# Recognition of a Larkinella nucleotidyltransferase domain by a nanobody

The target is a nucleotidyltransferase domain-containing protein from Larkinella, and the sequence shown may be a single domain of it. All structures and binding outcomes described here are predicted by computation, and none has been measured.

Target sequence: MLHSSLQAKLPQLIALLKNHKVKRAYAFGSVCTDRFTTQSDIDLLIDFEISEPFDGYAENFWNLEEELQKLLNRSVDLVPQHTLRNPYFISSVNRTRIPLYE

Starting nanobody (VHH): QVQLQESGGGLVQAGGSLRLSCAASGHTFLIKVVGWFRQAPGKEREFVGAIHTRTGRTSYADSVKDRFTISRDNAKNTVYLEMNNLKPEDTAVYYCAARHYNRDIVSSENWYDYWGQGTQVTVSS

In silico complex, binder last:
Amino acid sequence: MLHSSLQAKLPQLIALLKNHKVKRAYAFGSVCTDRFTTQSDIDLLIDFEISEPFDGYAENFWNLEEELQKLLNRSVDLVPQHTLRNPYFISSVNRTRIPLYE
Amino acid sequence: QVQLQESGGGLVQAGGSLRLSCAASGHTFLIKVVGWFRQAPGKEREFVGAIHTRTGRTSYADSVKDRFTISRDNAKNTVYLEMNNLKPEDTAVYYCAARHYNRDIVSSENWYDYWGQGTQVTVSS
């Protein structure tokens, strides 16, 4: 279940993601569990509109990460879906992930 | 997407120092943690230390604490392992490894996505 602090900002969060070329997004990790604390990062899995790197990708990624941290007033661990390859990490993500939009 | 290359290995006498480099190329902005591991002949690969690239926070194995220092140069996309007061038991192939996320155990090799080829460090008596 998504922590209430993230739910409260969900419309603004979704708008930011869409404005930065994200076609699908998920939360995962502690923000989706009862272990979320004031010390926790917010973990987001994102899928860009273009499945492979594109011109301006690094700048788009940095700007999105920075704006998300401002909006959420905490650290955000932003993970592009195309970087998923480690089976231990993939299993960890799949245990907790919740769609934000699809 | 990320390639890693170690350098700086070589032969050194006990008590000496070496600095290893881990140069990253490709989509380096996606790297969240860089770890150093080593493997001596006939032994399993073991954790040496790690650095979180955004914060600079470091962790070290007990066997190298106070002798080894990990640092970073984000402009060069390079992480360094500074090894001081080297001992013959530090003889090993040293690997750098990288991953795209901050959370979970940094000391387990299973959680790293990309690995360098390794660089030999030999410490003579």

Residues are numbered sequentially along each chain, without an antibody numbering scheme. The starting design meets the target with all three of its binding loops. In CDR1, His27 rests on the target's Pro53, Phe29 lies against its helical residues Tyr57, Ala58, Phe61 and Trp62, and Leu30 touches its Phe61 and Pro80. Lys32, also in CDR1, forms salt bridges with the target's Glu65 and Asp77, and Arg54 of CDR2 pairs with the same Glu65.

In CDR3, His100 sits on the target's Thr83, Tyr101 on its Phe89, and Trp111 on its Tyr88, Phe89 and Ser92. The binder's Asn102 makes a backbone hydrogen bond to the target's strand residue Asp77, while Asn110 and Asp113 hydrogen-bond to the target's loop residue Asn86. Each mutant is built from the current lead, the best design so far, and compared with it.

1. The first mutant carries p.Tyr114Trp in CDR3 and ranks lower than the starting design. Tyrosine only grazes the target's Arg85, and the larger tryptophan finds no lasting contact. The binder's His100 gains contacts with the target's Val79, Thr83 and Phe89, but its Asp113 loses the hydrogen bond to Asn86. The extra bulk may shift the loop at a net cost, and the change is dropped.

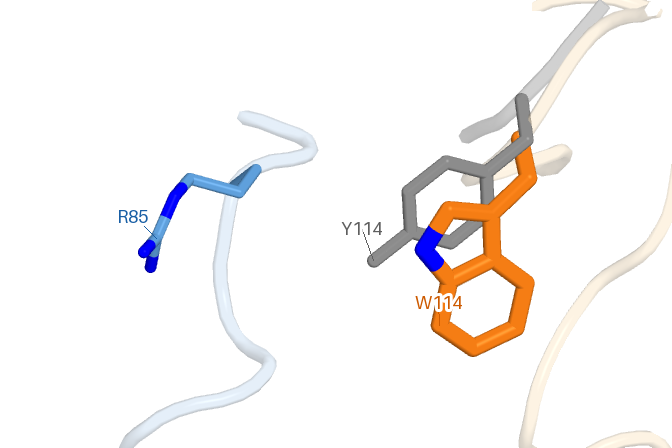
The p.Tyr114Trp change beside the target's Arg85, with the old side chain in gray, the new one in orange and target residues in blue. Here and below, any dashes link polar atoms that lie close in one sampled model; the description keeps to bonds found in a majority of the models.

2. With p.Tyr112Leu, also in CDR3, computed binding goes down. The tyrosine makes only a glancing contact with the target's Asn86, yet the leucine mutant cannot be placed on the target with confidence. So light a contact does not explain the result; the tyrosine may help to support the loop itself. It stays.

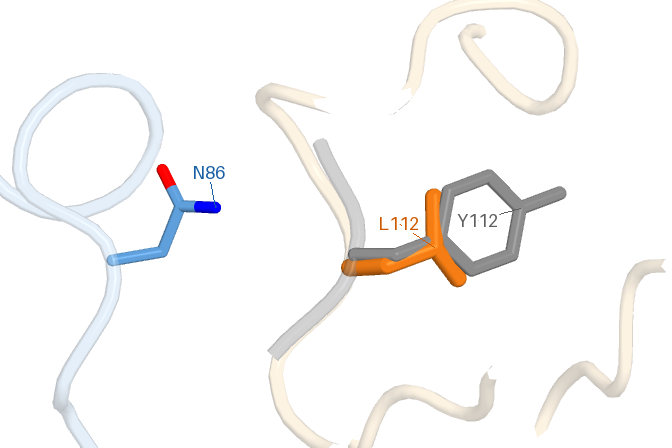
The p.Tyr112Leu change near the target's Asn86.

3. The CDR3 change p.Arg103Ser leaves the ranking about where it was. Arginine brushes the target's Phe28, Gly29, Asp43 and Asp77, whereas serine is too short to keep a steady contact. Those light touches seem to contribute little in this design, and the lead is unchanged.

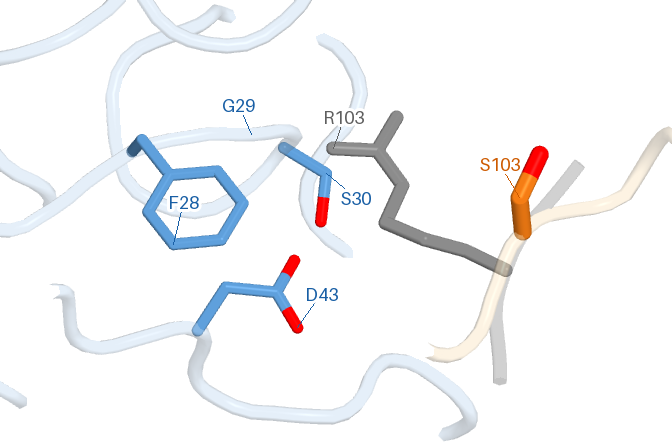
The p.Arg103Ser change with the target's Phe28, Gly29, Ser30 and Asp43.

4. A mutant with p.His100Tyr in CDR3 comes out roughly level in the prediction. The phenol ring lies on the target's helical Thr83 as the imidazole did, and the binder's Asp113 now also packs against the target's Asn86. With no clear advantage, tyrosine is not adopted.

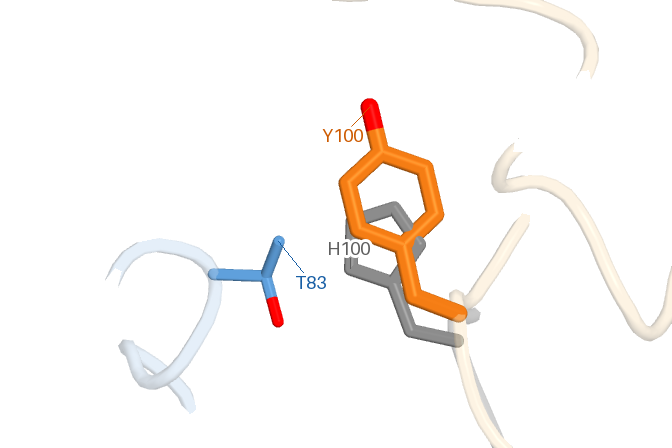
The p.His100Tyr change at the target's Thr83.

5. At the same position, p.His100Phe gives a better predicted binder. Phenylalanine also rests on the target's Thr83. Elsewhere, the binder's Lys32 gains a hydrogen bond to the backbone of the target's Leu78, and Asp113 packs on Asn86. Since histidine and tyrosine both carry polar atoms and rank alike, a wholly nonpolar ring may suit this spot best, perhaps because it is easier to bury. This mutant becomes the current lead.

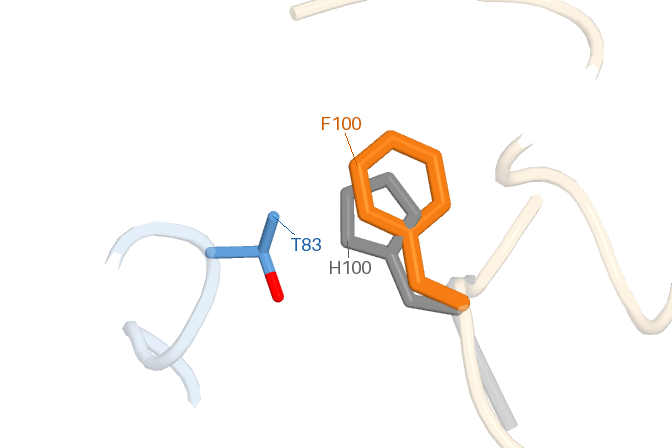
The p.His100Phe change at the target's Thr83.

6. The next change, p.Asn102Ser in CDR3, ranks worse. Asparagine packs on the target's Asp77 and holds it through a backbone hydrogen bond; serine still hydrogen-bonds to Asp77 but has neither of those contacts. The binder's Tyr101 picks up the target's Phe28 and Asp43, while hydrogen bonds from Arg103 to the target's Ser92 and from Asp113 to its Asn86 disappear. A side chain this short may seat the loop less well against the strand, so asparagine is kept.

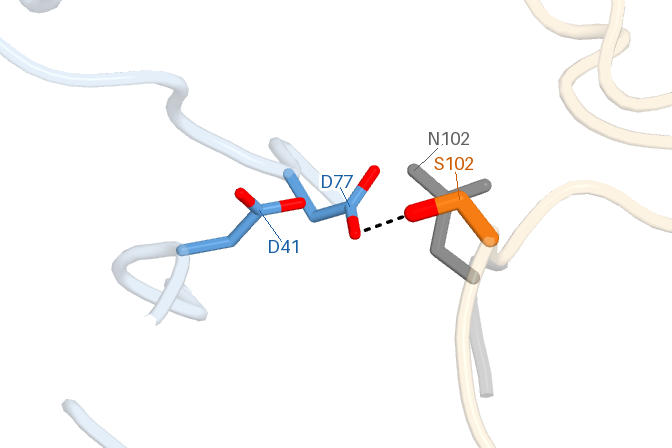
The p.Asn102Ser change with the target's Asp41 and Asp77.

7. Combining p.Arg54Lys in CDR2 with p.Tyr101Leu and p.Trp111Ile in CDR3 puts the mutant far behind in the prediction. In the lead, the arginine pairs with the target's Glu65, and the two aromatic residues cover its helix around Tyr88, Phe89 and Ser92. The mutant has no reliable binding pose. Replacing two broad rings with smaller aliphatic groups could strip much of that packing, but the loss cannot be assigned to any single change. All three are discarded.

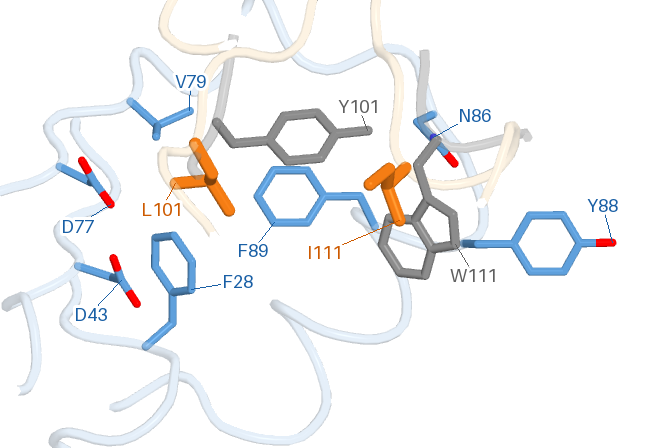
The p.Tyr101Leu and p.Trp111Ile changes among target residues including Val79, Asn86, Tyr88 and Phe89.

8. Computed binding goes up with p.Tyr101Trp. Where tyrosine lies on the target's Phe89 alone, tryptophan spans both Phe89 and Asn86, and the binder's Arg103 gains a salt bridge with the target's Asp43. The broader indole ring probably fills the space between the target's loop and helix more completely. The change joins Phe100 in the current lead.

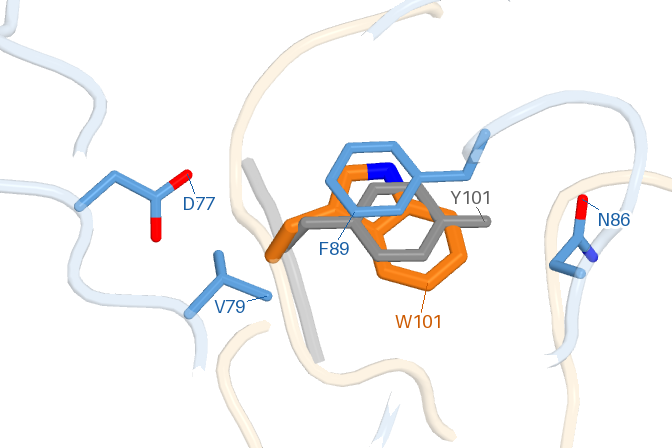
The p.Tyr101Trp change with the target's Asp77, Val79, Asn86 and Phe89.

9. A mutant bearing p.Leu30Thr in CDR1 with p.Asp104Tyr and p.Tyr112Ile in CDR3 is a far poorer predicted binder. In the lead, Leu30 packs on the target's Phe61 and Pro80, Asp104 skims its Phe89 and Ser92, and Tyr112 skims its Asn86. No dependable pose emerges for the mutant. A small polar residue in a hydrophobic contact is one plausible cause, and the earlier result at position 112 suggests another, but the effects cannot be separated. None of the changes is kept.

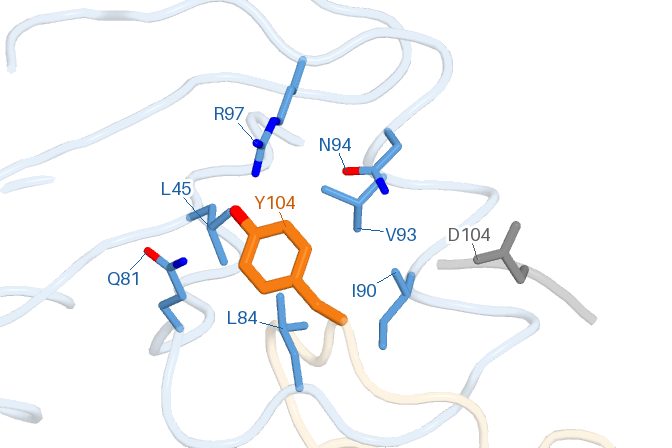
The p.Asp104Tyr change, laid onto the earlier design's pose, with target residues including Leu84, Ile90, Val93 and Asn94.

10. In CDR2, p.Arg54Tyr ranks lower. Arginine forms a salt bridge with the target's helical Glu65, while the uncharged tyrosine holds no consistent contact. Added packing between the binder's Arg103 and the target's Asp43 does not make up the difference. Losing a long, charged partner for the glutamate is the likely cost, and Arg54 remains.

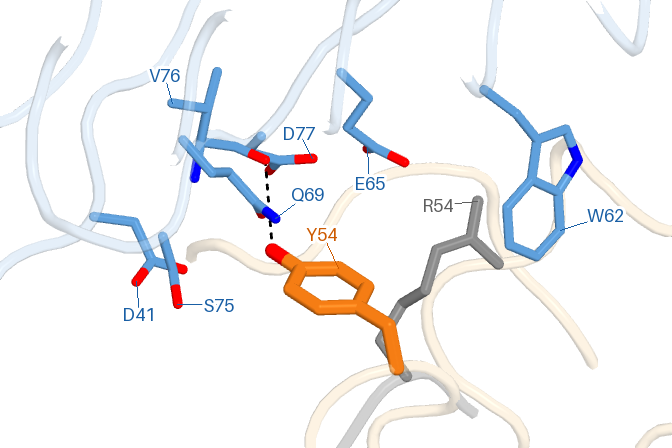
The p.Arg54Tyr change with target residues including Trp62, Glu65 and Gln69.

11. The mutant with p.Arg103Ile comes out behind in the prediction. In the current lead, this arginine packs on the target's Phe28, pairs with its Asp43 and hydrogen-bonds to its Ser92. Isoleucine exchanges all of this for packing on Phe89. Serine was tolerated here in an earlier background, so the trouble may lie less in the lost charge than in placing a branched, nonpolar group near acidic residues. The lead stands.

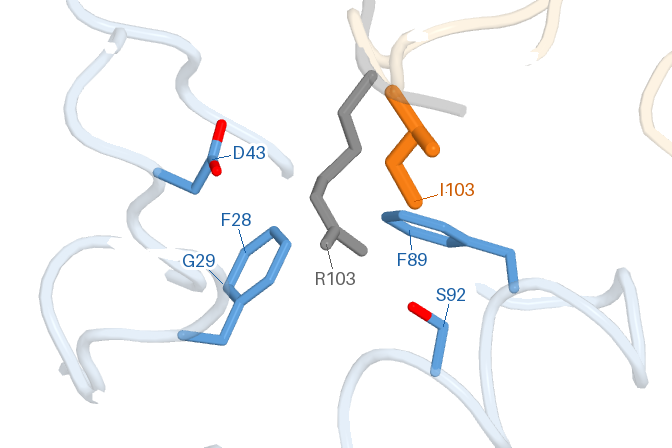
The p.Arg103Ile change with the target's Phe28, Gly29, Asp43, Phe89 and Ser92.

12. With p.Leu30Ile in CDR1, computed binding goes down sharply. Leucine fits against the target's Phe61 and Pro80, but its isomer yields no trustworthy pose. The two are equal in size and similarly hydrophobic, which points to shape: isoleucine branches next to the backbone, as does the threonine of the ninth mutant, and may disturb the loop or the fit. Leucine is retained.

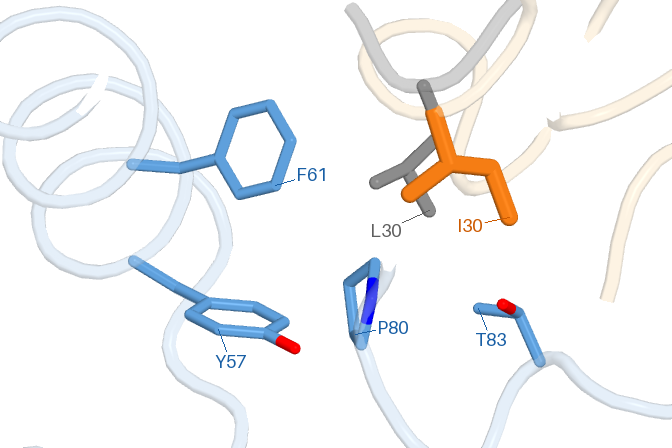
The p.Leu30Ile change with the target's Tyr57, Phe61, Pro80 and Thr83.

13. Introducing p.Asn102Lys makes no clear difference to the ranking. Lysine preserves the packing and the backbone hydrogen bond at the target's Asp77, and reaches further to form a salt bridge with its Asp41 and a hydrogen bond to its Ser75. Polar contacts on a protein surface compete with water, which may be why these additions bring no evident gain. The current lead is not replaced.

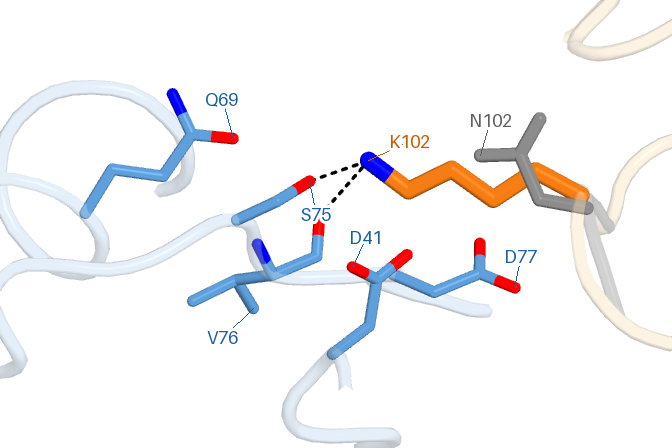
The p.Asn102Lys change with target residues including Asp41, Ser75 and Asp77.

14. Together, p.His52Phe in CDR2 and p.Asn102Lys and p.Arg103Gln in CDR3 rank higher. Position 52 has no steady target contact before or after. Lys102 again engages the target's Asp41, Ser75 and Asp77. Gln103 gives up the arginine's contacts with Phe28, Asp43 and Ser92 and only brushes Asp43 and Asp77, while the binder's Lys32 loses its salt bridge with the target's Glu65. Lysine alone was neutral, so the gain appears to need at least one of the other changes, though the contacts do not show which or why. All three enter the current lead.

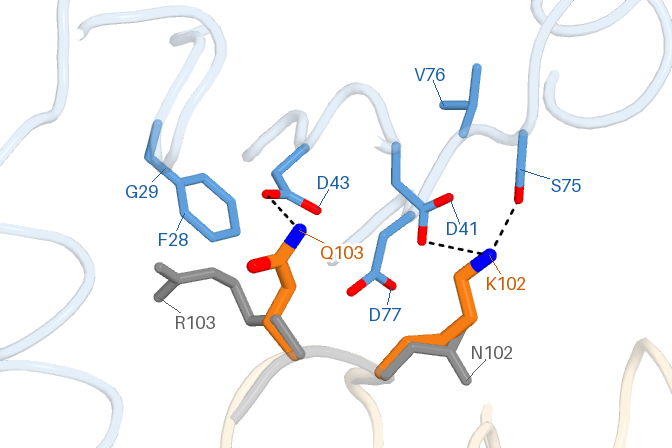
The p.Arg103Gln and p.Asn102Lys changes with target residues including Asp41, Asp43, Ser75 and Asp77.

15. The change p.Tyr112Phe ranks far worse. Either ring just grazes the target's Asn86. The binder's Lys32 regains its salt bridge with the target's Glu65, but Phe29 loses its packing on the target's Trp62. The contacts hardly account for so large an effect from one hydroxyl group. Taken with the leucine mutant, the result suggests that the whole tyrosine, hydroxyl included, helps to hold the binder's shape. Tyr112 stays.

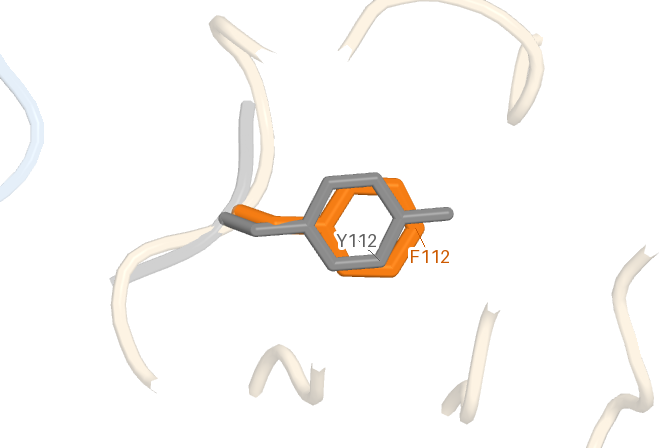
The p.Tyr112Phe change, with no target residue close enough to be drawn.

16. Placing p.Phe29Arg in CDR1 makes a much poorer predicted binder. Phenylalanine nestles among the target's Tyr57, Ala58, Phe61 and Trp62, whereas arginine keeps only Trp62. The neighbouring Leu30 also lets go of the target's Pro80, although Lys32 recovers its pairing with Glu65. A flexible, charged chain is probably a poor substitute for a flat ring in this largely aromatic patch, and the change is rejected.

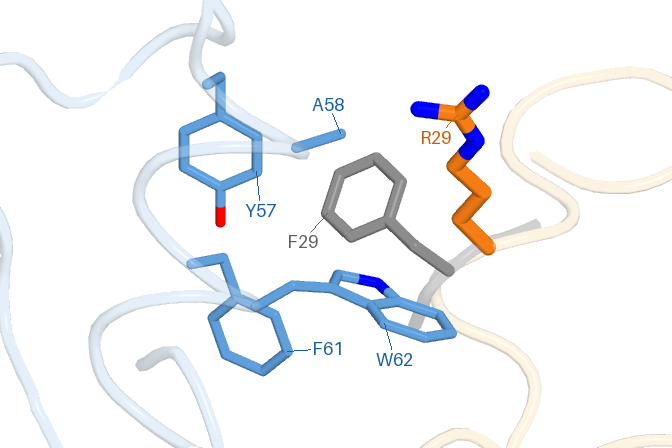
The p.Phe29Arg change with the target's Tyr57, Ala58, Phe61 and Trp62.

17. On its own, p.Arg54Lys comes out behind in the prediction. Arginine pairs with the target's Glu65 and packs on both Glu65 and Trp62. Lysine keeps the salt bridge and adds a hydrogen bond to the target's Gln69, but loses the packing, and the binder's Tyr114 comes away from the target's Arg85. As both tyrosine and lysine fall short, the site seems to favor arginine's combination of positive charge and a flat guanidinium group. Arginine is kept.

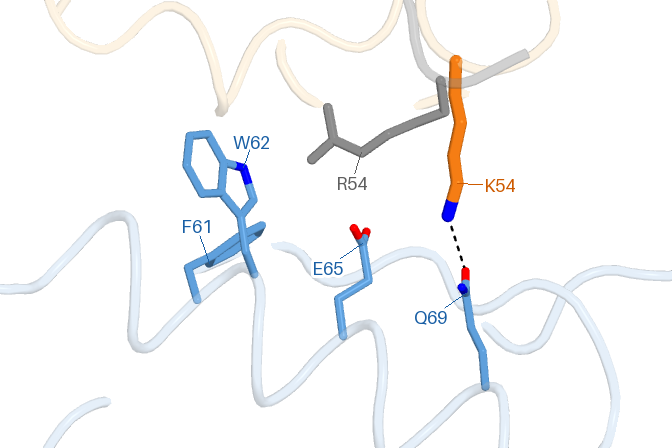
The p.Arg54Lys change with the target's Phe61, Trp62, Glu65 and Gln69.

The best design overall is the fourteenth mutant, which carries p.His52Phe, p.His100Phe, p.Tyr101Trp, p.Asn102Lys and p.Arg103Gln. It ranks far higher than the starting design, and its interface is predicted with confidence.

Final nanobody: QVQLQESGGGLVQAGGSLRLSCAASGHTFLIKVVGWFRQAPGKEREFVGAIFTRTGRTSYADSVKDRFTISRDNAKNTVYLEMNNLKPEDTAVYYCAARFWKQDIVSSENWYDYWGQGTQVTVSS

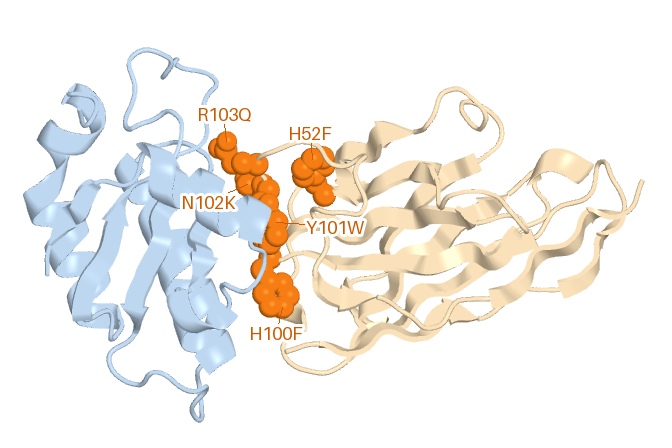
The whole final complex, with the target in pale blue, the binder in pale orange and the side chains that differ from the start as orange spheres.

The predictions favor a binder that covers two nonpolar patches on this target and meets the acidic residues near them. On the patch formed by the target's Tyr57, Ala58, Phe61, Trp62 and Pro80, they favor an aromatic ring at binder position 29 and leucine at 30. On the patch running from the target's Thr83 to Phe89, they favor a nonpolar ring at 100 and a broad indole at 101. Trp111 completes that cover, though it is never varied alone, and Asn110 and Asp113 hydrogen-bond to the target's Asn86.

Among the acidic residues, the target's Glu65 is best served by arginine at binder position 54. Its Asp77 pairs with Lys32 and takes a backbone hydrogen bond from position 102, where asparagine and lysine both serve. Position 103 tolerates polar side chains without needing a charge.

The predictions disfavor arginine at 29, branching next to the backbone at 30, lysine or tyrosine at 54, serine at 102, isoleucine at 103 and tryptophan at 114. They also favor leaving Tyr112 intact, even though it scarcely meets the target.